# Tuning a nanobody against uroporphyrin-III C-methyltransferase

The target, uroporphyrin-III C-methyltransferase: MEHGIRIERVYSLAPGETGYRILVDRLWPRGISKAKLALDFWAKDLAPTPELRKWFSHRADRFEEFQTRYLAQLDAYDGANNFCTMCSDVLRNHDVLLLYAAKDEHNNQAVVLQAWLRQRLHR

The starting nanobody (both chains are numbered sequentially): QVQLVESGGGLVRTGGSLRLSCAASGSFSSGELIKWYRQAPGLQREWIATILGFRKIKYASSVEGRFTGSRENEETVYLYLNNLEPEDTAVYYCEVLTLRPSGNYWGQGTQVTVSS

In silico complex, binder last:
Amino acid sequence: MEHGIRIERVYSLAPGETGYRILVDRLWPRGISKAKLALDFWAKDLAPTPELRKWFSHRADRFEEFQTRYLAQLDAYDGANNFCTMCSDVLRNHDVLLLYAAKDEHNNQAVVLQAWLRQRLHR
Amino acid sequence: QVQLVESGGGLVRTGGSLRLSCAASGSFSSGELIKWYRQAPGLQREWIATILGFRKIKYASSVEGRFTGSRENEETVYLYLNNLEPEDTAVYYCEVLTLRPSGNYWGQGTQVTVSS
């Protein structure tokens, strides 16, 4: 249990940053090649739905409601248990590194997913 | 639905090499956790390797340095068995854990026999 769940913006990612890299966006980040990102898993289905993302529109005043609706999406996701199992296996030897593209480092989907995952894994 | 078929097993002499494959009828792209196991006659199934996404692989100590896993594409995973010993004789299985649709799938296995 020495490994943890970390968050990093894709545009701030240092070369050689360690961890199992999970992208939590439905669209590929602009201006970053697959080779540069060196992604381990693209979690498109865990990213907010296009409807929820469009409604949220990165508005800080909507983040509390966004969090509520996104947590409901995650709880209803058919693959939620298997995703947690995958992350548990990863955490035995690596950090989980949740990657996102949004400019707001505090009010984004990766923050919500990190909290959700920590609760599901008792971390 | 995902159907898995292992192949590449066979009879090989001590010190020889084999390449096992695990081919899916569907895609592995949904973020699968892919594991290799083996089971020798009369023994419990033994975990031997985990392929974590596209780039990270963990091995059991019993095979580390001799076996190499790889994920070649979204439908096929390989396990390269080098410097084989009679103790490596077993049926080799792959297991895939999927996220869309959510599931846990096993292949039928492929026999590896290592002769003296």

All structures and binding effects described here come from prediction, not measurement.

## 1. Gly31Asn/Lys56Glu/Thr98Leu

Problem: What happens when the binder takes one mutation in each CDR, Gly31Asn/Lys56Glu/Thr98Leu?

Solution: The variant is expected to reduce affinity, and it cannot be placed reliably on the target. In the starting design, Lys56 forms a salt bridge with target Asp40 and lies against target Tyr20 and His94. Glutamate would face Asp40 with a like charge, a plausible cause, though three simultaneous changes prevent a firm assignment.

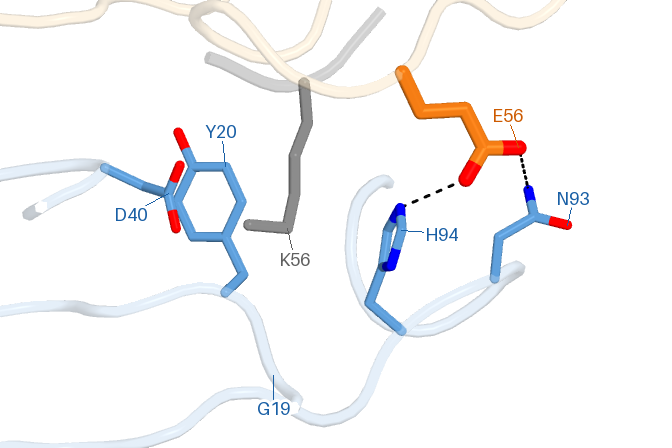
Lys56Glu near target Tyr20, Asp40 and His94, with the old side chain gray, the new one orange and target residues blue. Each close-up shows one of several predicted models, with close polar atoms joined by dashes; only those that persist from model to model count as bonds in the text.

## 2. Ser30Leu

Problem: How does the hydrophobic CDR1 substitution Ser30Leu compare with the starting design?

Solution: Predicted affinity is essentially unchanged. Serine only grazes target Phe41, and leucine finds no lasting partner, so its extra surface apparently goes unused. The starting design remains the current lead.

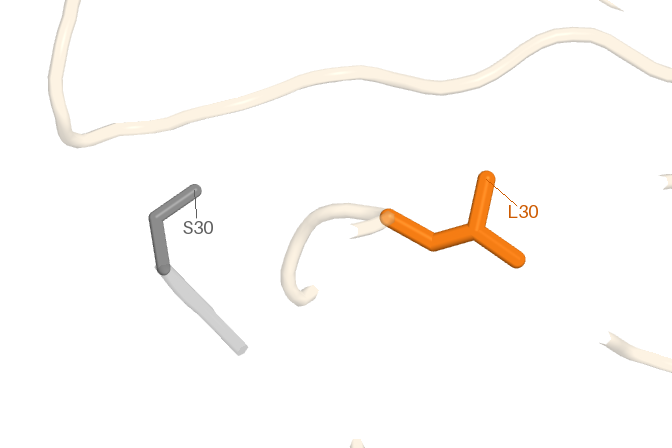
Ser30Leu, with the old binder laid onto the new pose and no target residue near enough to draw.

## 3. Phe54Gln

Problem: Does it matter if Phe54Gln puts an amide in place of a CDR2 ring?

Solution: Little change in affinity is expected. The ring merely brushes target Leu39 and Asp40. Gln54 makes a backbone-to-backbone hydrogen bond with Asp40, and CDR3 gains contacts at target Asp78 and Gly79, but these bring no net benefit.

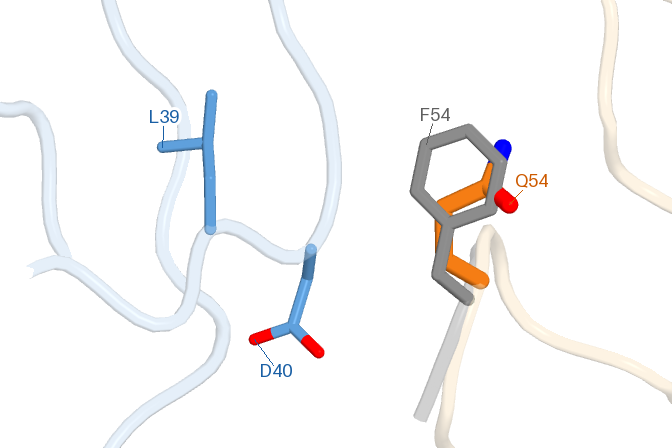
Phe54Gln beside target Leu39 and Asp40.

## 4. Phe54Met

Problem: What about a flexible hydrophobic side chain there, Phe54Met?

Solution: This too is expected to leave affinity about the same. Methionine only skims target Asp40, suggesting that the position offers little hydrophobic packing. Neither replacement is kept.

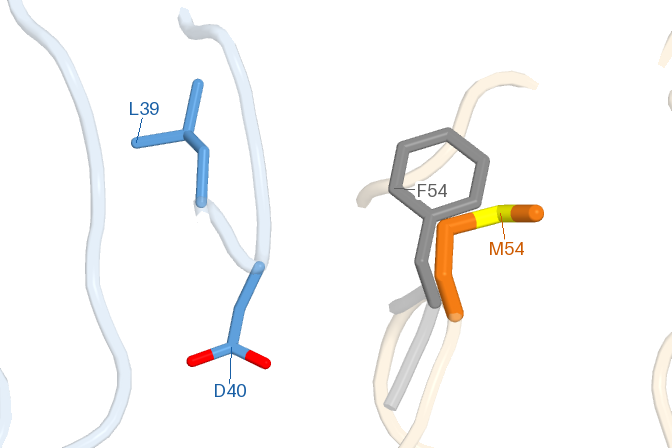
Phe54Met beside target Leu39 and Asp40.

## 5. Gly53Leu

Problem: What follows from adding a side chain next door with Gly53Leu?

Solution: The mutation is expected to reduce affinity sharply. Gly53 sits lightly against target Tyr20 and Asp40, and with leucine no dependable binding mode emerges. There may be no room for a side chain, or CDR2 may need a backbone shape that glycine adopts most easily.

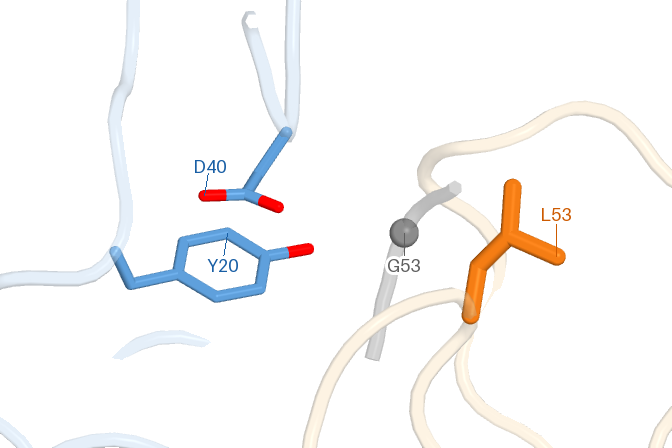
Gly53Leu near target Tyr20 and Asp40.

## 6. Arg55Gly/Thr98Leu/Ser102Trp

Problem: How does the binder respond to Arg55Gly/Thr98Leu/Ser102Trp, spanning CDR2 and CDR3?

Solution: A large reduction in affinity is expected, and the modelled complex becomes uncertain. Arg55, although close to the like-charged target Arg21, supplies a salt bridge to Asp40 and a hydrogen bond to the Ala38 backbone. Binder Ser102 hydrogen-bonds to target Asp78 and Asn82. Removing the arginine or enlarging the serine could each be responsible.

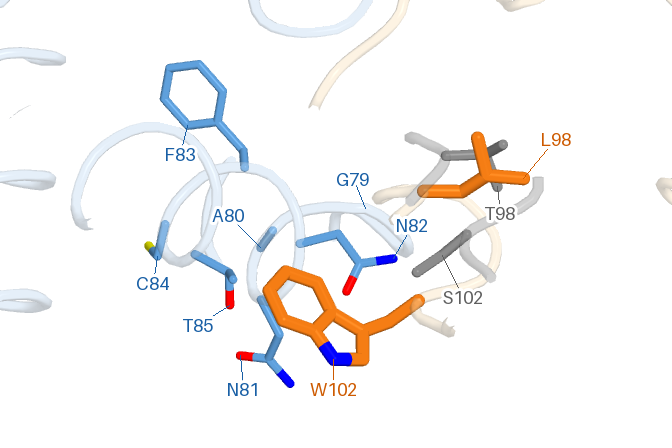
Ser102Trp and Thr98Leu laid onto the earlier design's pose, near target Gly79 through Thr85.

## 7. Pro101Asn

Problem: What does replacing the CDR3 proline, Pro101Asn, do?

Solution: It is expected to reduce affinity, and the binder's placement is left in doubt. Pro101 has only a glancing contact with target Asp78, so the contacts do not explain the loss. Asparagine may favor a different loop shape.

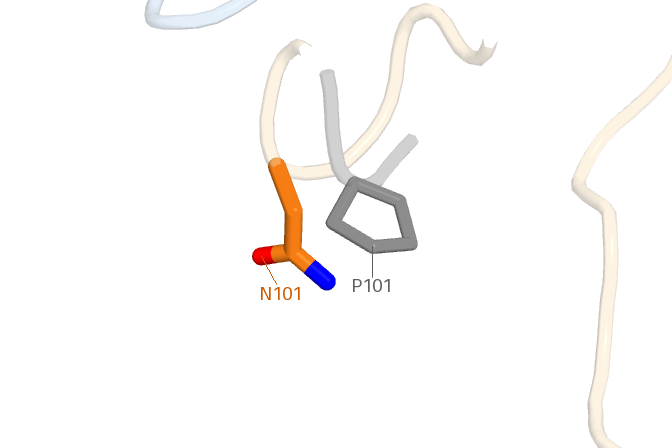
Pro101Asn, with no target residue near enough to draw.

## 8. Gly53His

Problem: How does a polar ring fare in CDR2 with Gly53His?

Solution: Affinity is expected to fall steeply, with no trustworthy model of the complex. Histidine and leucine differ chemically yet cost much the same, which points to limited space or backbone geometry beside target Tyr20 and Asp40.

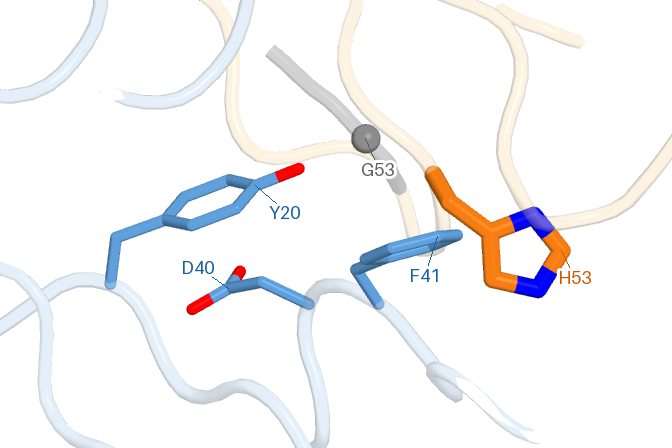
Gly53His near target Tyr20, Asp40 and Phe41.

## 9. Leu52Phe

Problem: What is the effect of an aromatic ring one position earlier, Leu52Phe?

Solution: The mutation is expected to enhance affinity. Leucine rests against target Tyr20, while phenylalanine keeps that contact and also reaches Asp89 and Val90. The broader ring probably fills space between the target's Tyr20 strand and the neighboring helix. This variant becomes the current lead.

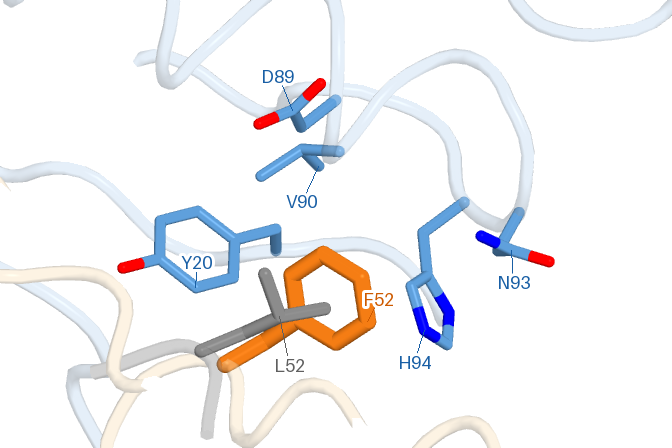
Leu52Phe among target Tyr20, Asp89, Val90, Asn93 and His94.

## 10. Glu32Ile/Leu99Met

Problem: What comes of adding Glu32Ile/Leu99Met, in CDR1 and CDR3, to the current lead?

Solution: No appreciable change in affinity is expected. Glu32 scarcely meets target Met86, whereas isoleucine nestles against Phe41, Asn82 and Met86. Met99 keeps leucine's packing with target Phe41 and Phe83 and reaches Leu46 and Tyr77, but loses the Asn82 contact and a backbone hydrogen bond to Tyr77. Gains and losses may cancel, and the pair is not kept.

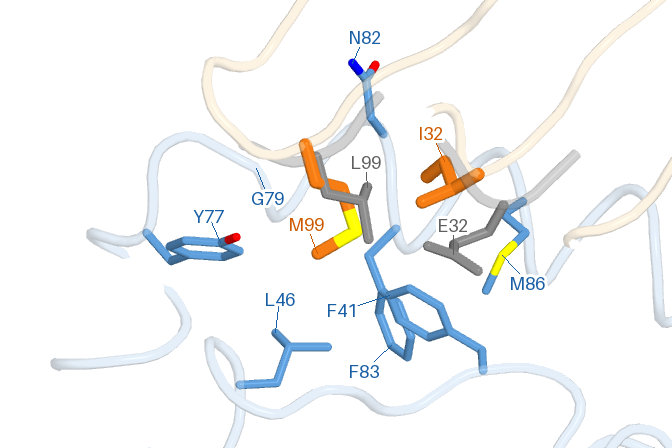
Leu99Met and Glu32Ile near target Phe41, Leu46, Tyr77, Asn82, Phe83 and Met86.

## 11. Leu33Gly/Phe52Trp

Problem: What if Leu33Gly/Phe52Trp shrinks a CDR1 residue while enlarging the CDR2 ring?

Solution: The pair is expected to reduce affinity greatly, and no convincing complex is found. Glycine removes the side chain that covers target Met86 and Asp89, while tryptophan may be too large for the space beside Tyr20 and Val90. The two effects cannot be separated.

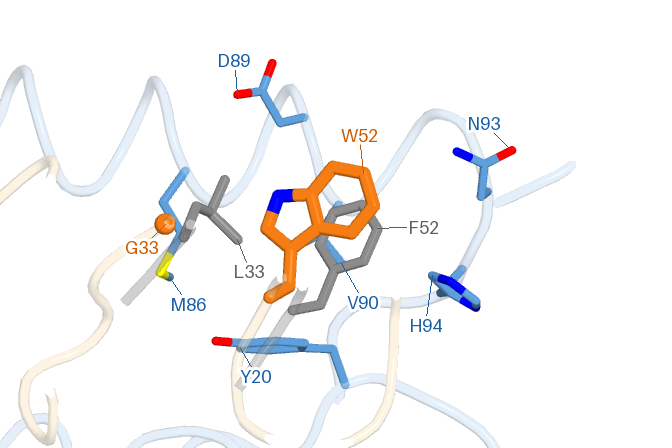
Phe52Trp and Leu33Gly near target Tyr20, Met86, Asp89 and Val90.

## 12. Phe54Ser/Lys58Ala

Problem: How do two smaller CDR2 side chains, Phe54Ser/Lys58Ala, affect binding?

Solution: Together they are expected to enhance affinity substantially. Phe54 has no stable partner in the current lead, but serine hydrogen-bonds to target Asp40, as suits a small hydroxyl beside a carboxylate. Ala58 gives up most of lysine's contact with target Asn93.

The binder also shifts. Its framework Trp47 now lies against target Arg92, and its Thr50 hydrogen-bonds to Asp89, while binder Leu33, Arg55 and Lys56 lose their packing against target Asp89, Ala38 and His94, respectively. The gain may owe as much to this reseating as to either side chain. Both mutations enter the current lead.

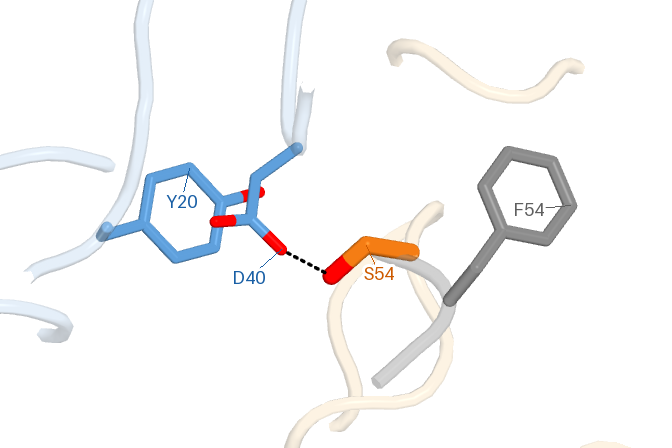
Phe54Ser near target Tyr20 and Asp40.

## 13. Arg100Lys/Ser102Gly

Problem: What results from Arg100Lys/Ser102Gly in CDR3?

Solution: A marked drop in affinity is expected. Arg100 forms a salt bridge with target Asp45, and Ser102 hydrogen-bonds to Asp78 and Asn82. Neither replacement holds a persistent contact. Lysine keeps the charge, but may lack the reach and bonding geometry that arginine offers.

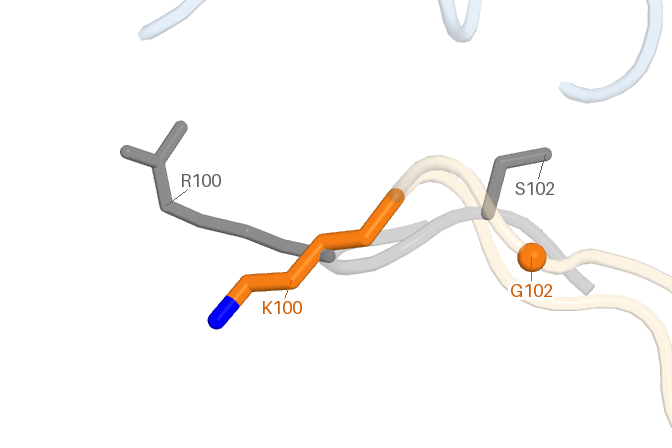
Ser102Gly and Arg100Lys, with the old binder laid onto the new pose and no target residue near enough to draw.

## 14. Thr98Leu

Problem: What does Thr98Leu do on its own?

Solution: Its expected effect on affinity is neutral. Both residues hydrogen-bond to target Asn82 through their backbone, which probably explains the tolerance. Binder Ser102 meanwhile trades its Asn82 bond for another to Asp78. The mutation is not kept, but it hints that the accompanying changes caused the losses in variants 1 and 6, although the current lead has since changed.

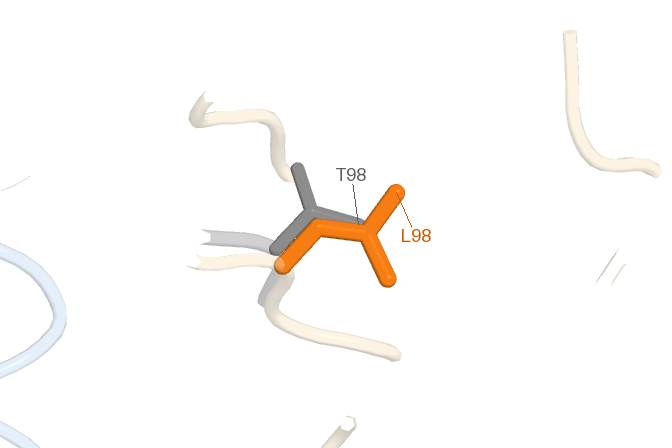
Thr98Leu, with no target residue near enough to draw.

## 15. Gly31Asn/Ile57Val/Pro101Gly

Problem: How does Gly31Asn/Ile57Val/Pro101Gly, touching all three CDRs, compare?

Solution: This combination is expected to enhance affinity and becomes the current lead. Asn31 and Val57 stay at the fringe of the interface, like the residues they replace. Gly101 makes a backbone hydrogen bond to target Asn82 that proline lacks. Binder Lys35 gains packing with target Thr85, and binder Leu99 moves from Phe83 to Met86.

Glycine may let CDR3 settle against the helix, though no variant isolates its contribution. Simply removing proline seems insufficient, since Pro101Asn lowers predicted affinity in the starting design.

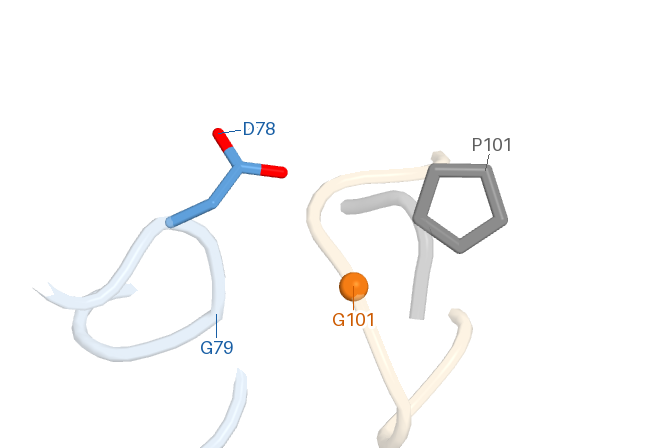
Pro101Gly near target Asp78 and Gly79.

## 16. Ser54Gly/Lys56Thr/Gly101Ala

Problem: What happens with Ser54Gly/Lys56Thr/Gly101Ala in CDR2 and CDR3?

Solution: Affinity is expected to be much lower. Gly54 and Thr56 both lose hold of the target, removing a hydrogen bond and a salt bridge to Asp40, and binder Phe52 slips away from target Asp89 and Val90. Ala101 preserves the backbone bond to target Asn82, so the CDR2 changes are the likelier cause.

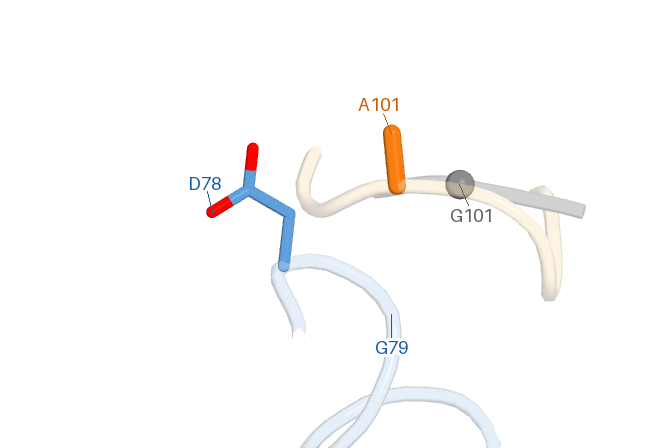
Gly101Ala near target Asp78 and Gly79.

## 17. Lys56Arg/Thr98Leu/Ser102Trp

Problem: How do the larger side chains of Lys56Arg/Thr98Leu/Ser102Trp fare?

Solution: They are expected to reduce affinity severely. Arg56 retains lysine's contacts with target Tyr20 and Asp40 and adds a hydrogen bond to the Gly19 backbone, while Leu98 keeps its backbone bond to Asn82. Trp102 still touches target Asp78 but loses serine's hydrogen bond, and binder Gly101 lets go of Asn82. Tryptophan, also present in variant 6, is the main suspect, though it is never tested alone.

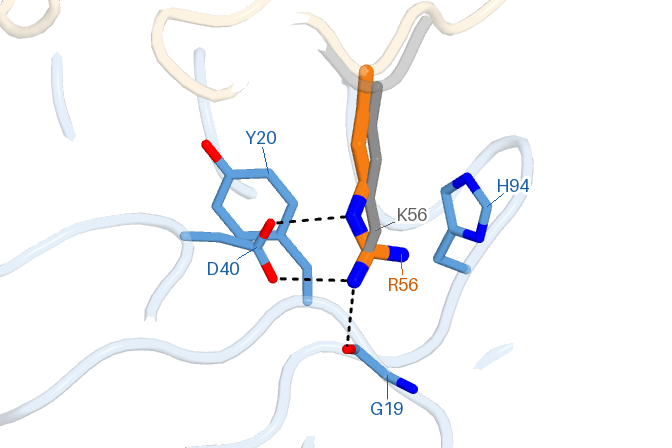
Lys56Arg near target Gly19, Tyr20, Asp40 and His94.

## 18. Gly103Ser

Problem: What does a small side chain do in CDR3 with Gly103Ser?

Solution: Affinity is expected to hold steady. Serine makes the same backbone hydrogen bond to target Asn82 as glycine, and its hydroxyl appears to add nothing. The current lead stays.

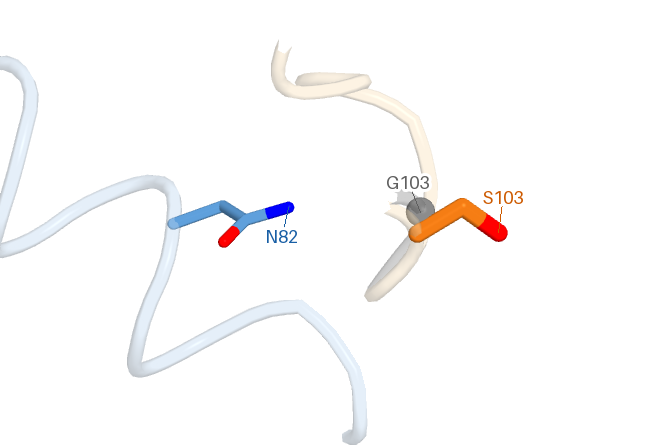
Gly103Ser beside target Asn82.

## The resulting design

The best design overall is variant 15, carrying Gly31Asn/Leu52Phe/Phe54Ser/Ile57Val/Lys58Ala/Pro101Gly. It is expected to bind much more strongly than the starting nanobody, and its interface is modelled with confidence.

Its sequence: QVQLVESGGGLVRTGGSLRLSCAASGSFSSNELIKWYRQAPGLQREWIATIFGSRKVAYASSVEGRFTGSRENEETVYLYLNNLEPEDTAVYYCEVLTLRGSGNYWGQGTQVTVSS

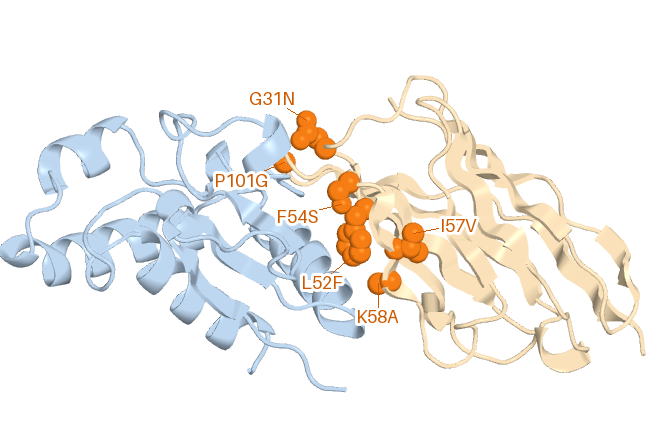
The whole final complex, with the target pale blue, the binder pale orange and side chains that differ from the start as orange spheres.

## What this target wants

The predictions favor a binder that covers the target helix from Asn82 to Asn93 and grips the acidic residues on and around it.

In CDR2, they favor phenylalanine at 52 to bridge target Tyr20, Met86, Asp89 and Val90, with glycine beside it at 53. Target Asp40 is best served by a small hydrogen-bond donor at 54 and a positive side chain at 56. Serine at 54 is favored together with alanine at 58, in a pose where binder Trp47 meets target Arg92 and binder Thr50 joins Lys35 in bonding to Asp89. Binder Leu33 covers target Thr85 and Met86.

In CDR3, they favor a hydrophobic residue at 99 against target Phe41 and Met86, arginine at 100 for Asp45 and serine at 102 for Asp78. Binder positions 98, 101 and 103 hold target Asn82 through their backbone. Positions 98 and 103 tolerate the substitutions tried, while the best design has glycine at 101.

The predictions disfavor bulk at 53 and asparagine at 101. With less certainty, because these changes come in combinations, they also argue against tryptophan at 52 or 102, stripping the side chain from 33, losing the positive charge at 56, and giving up Arg100 or Ser102.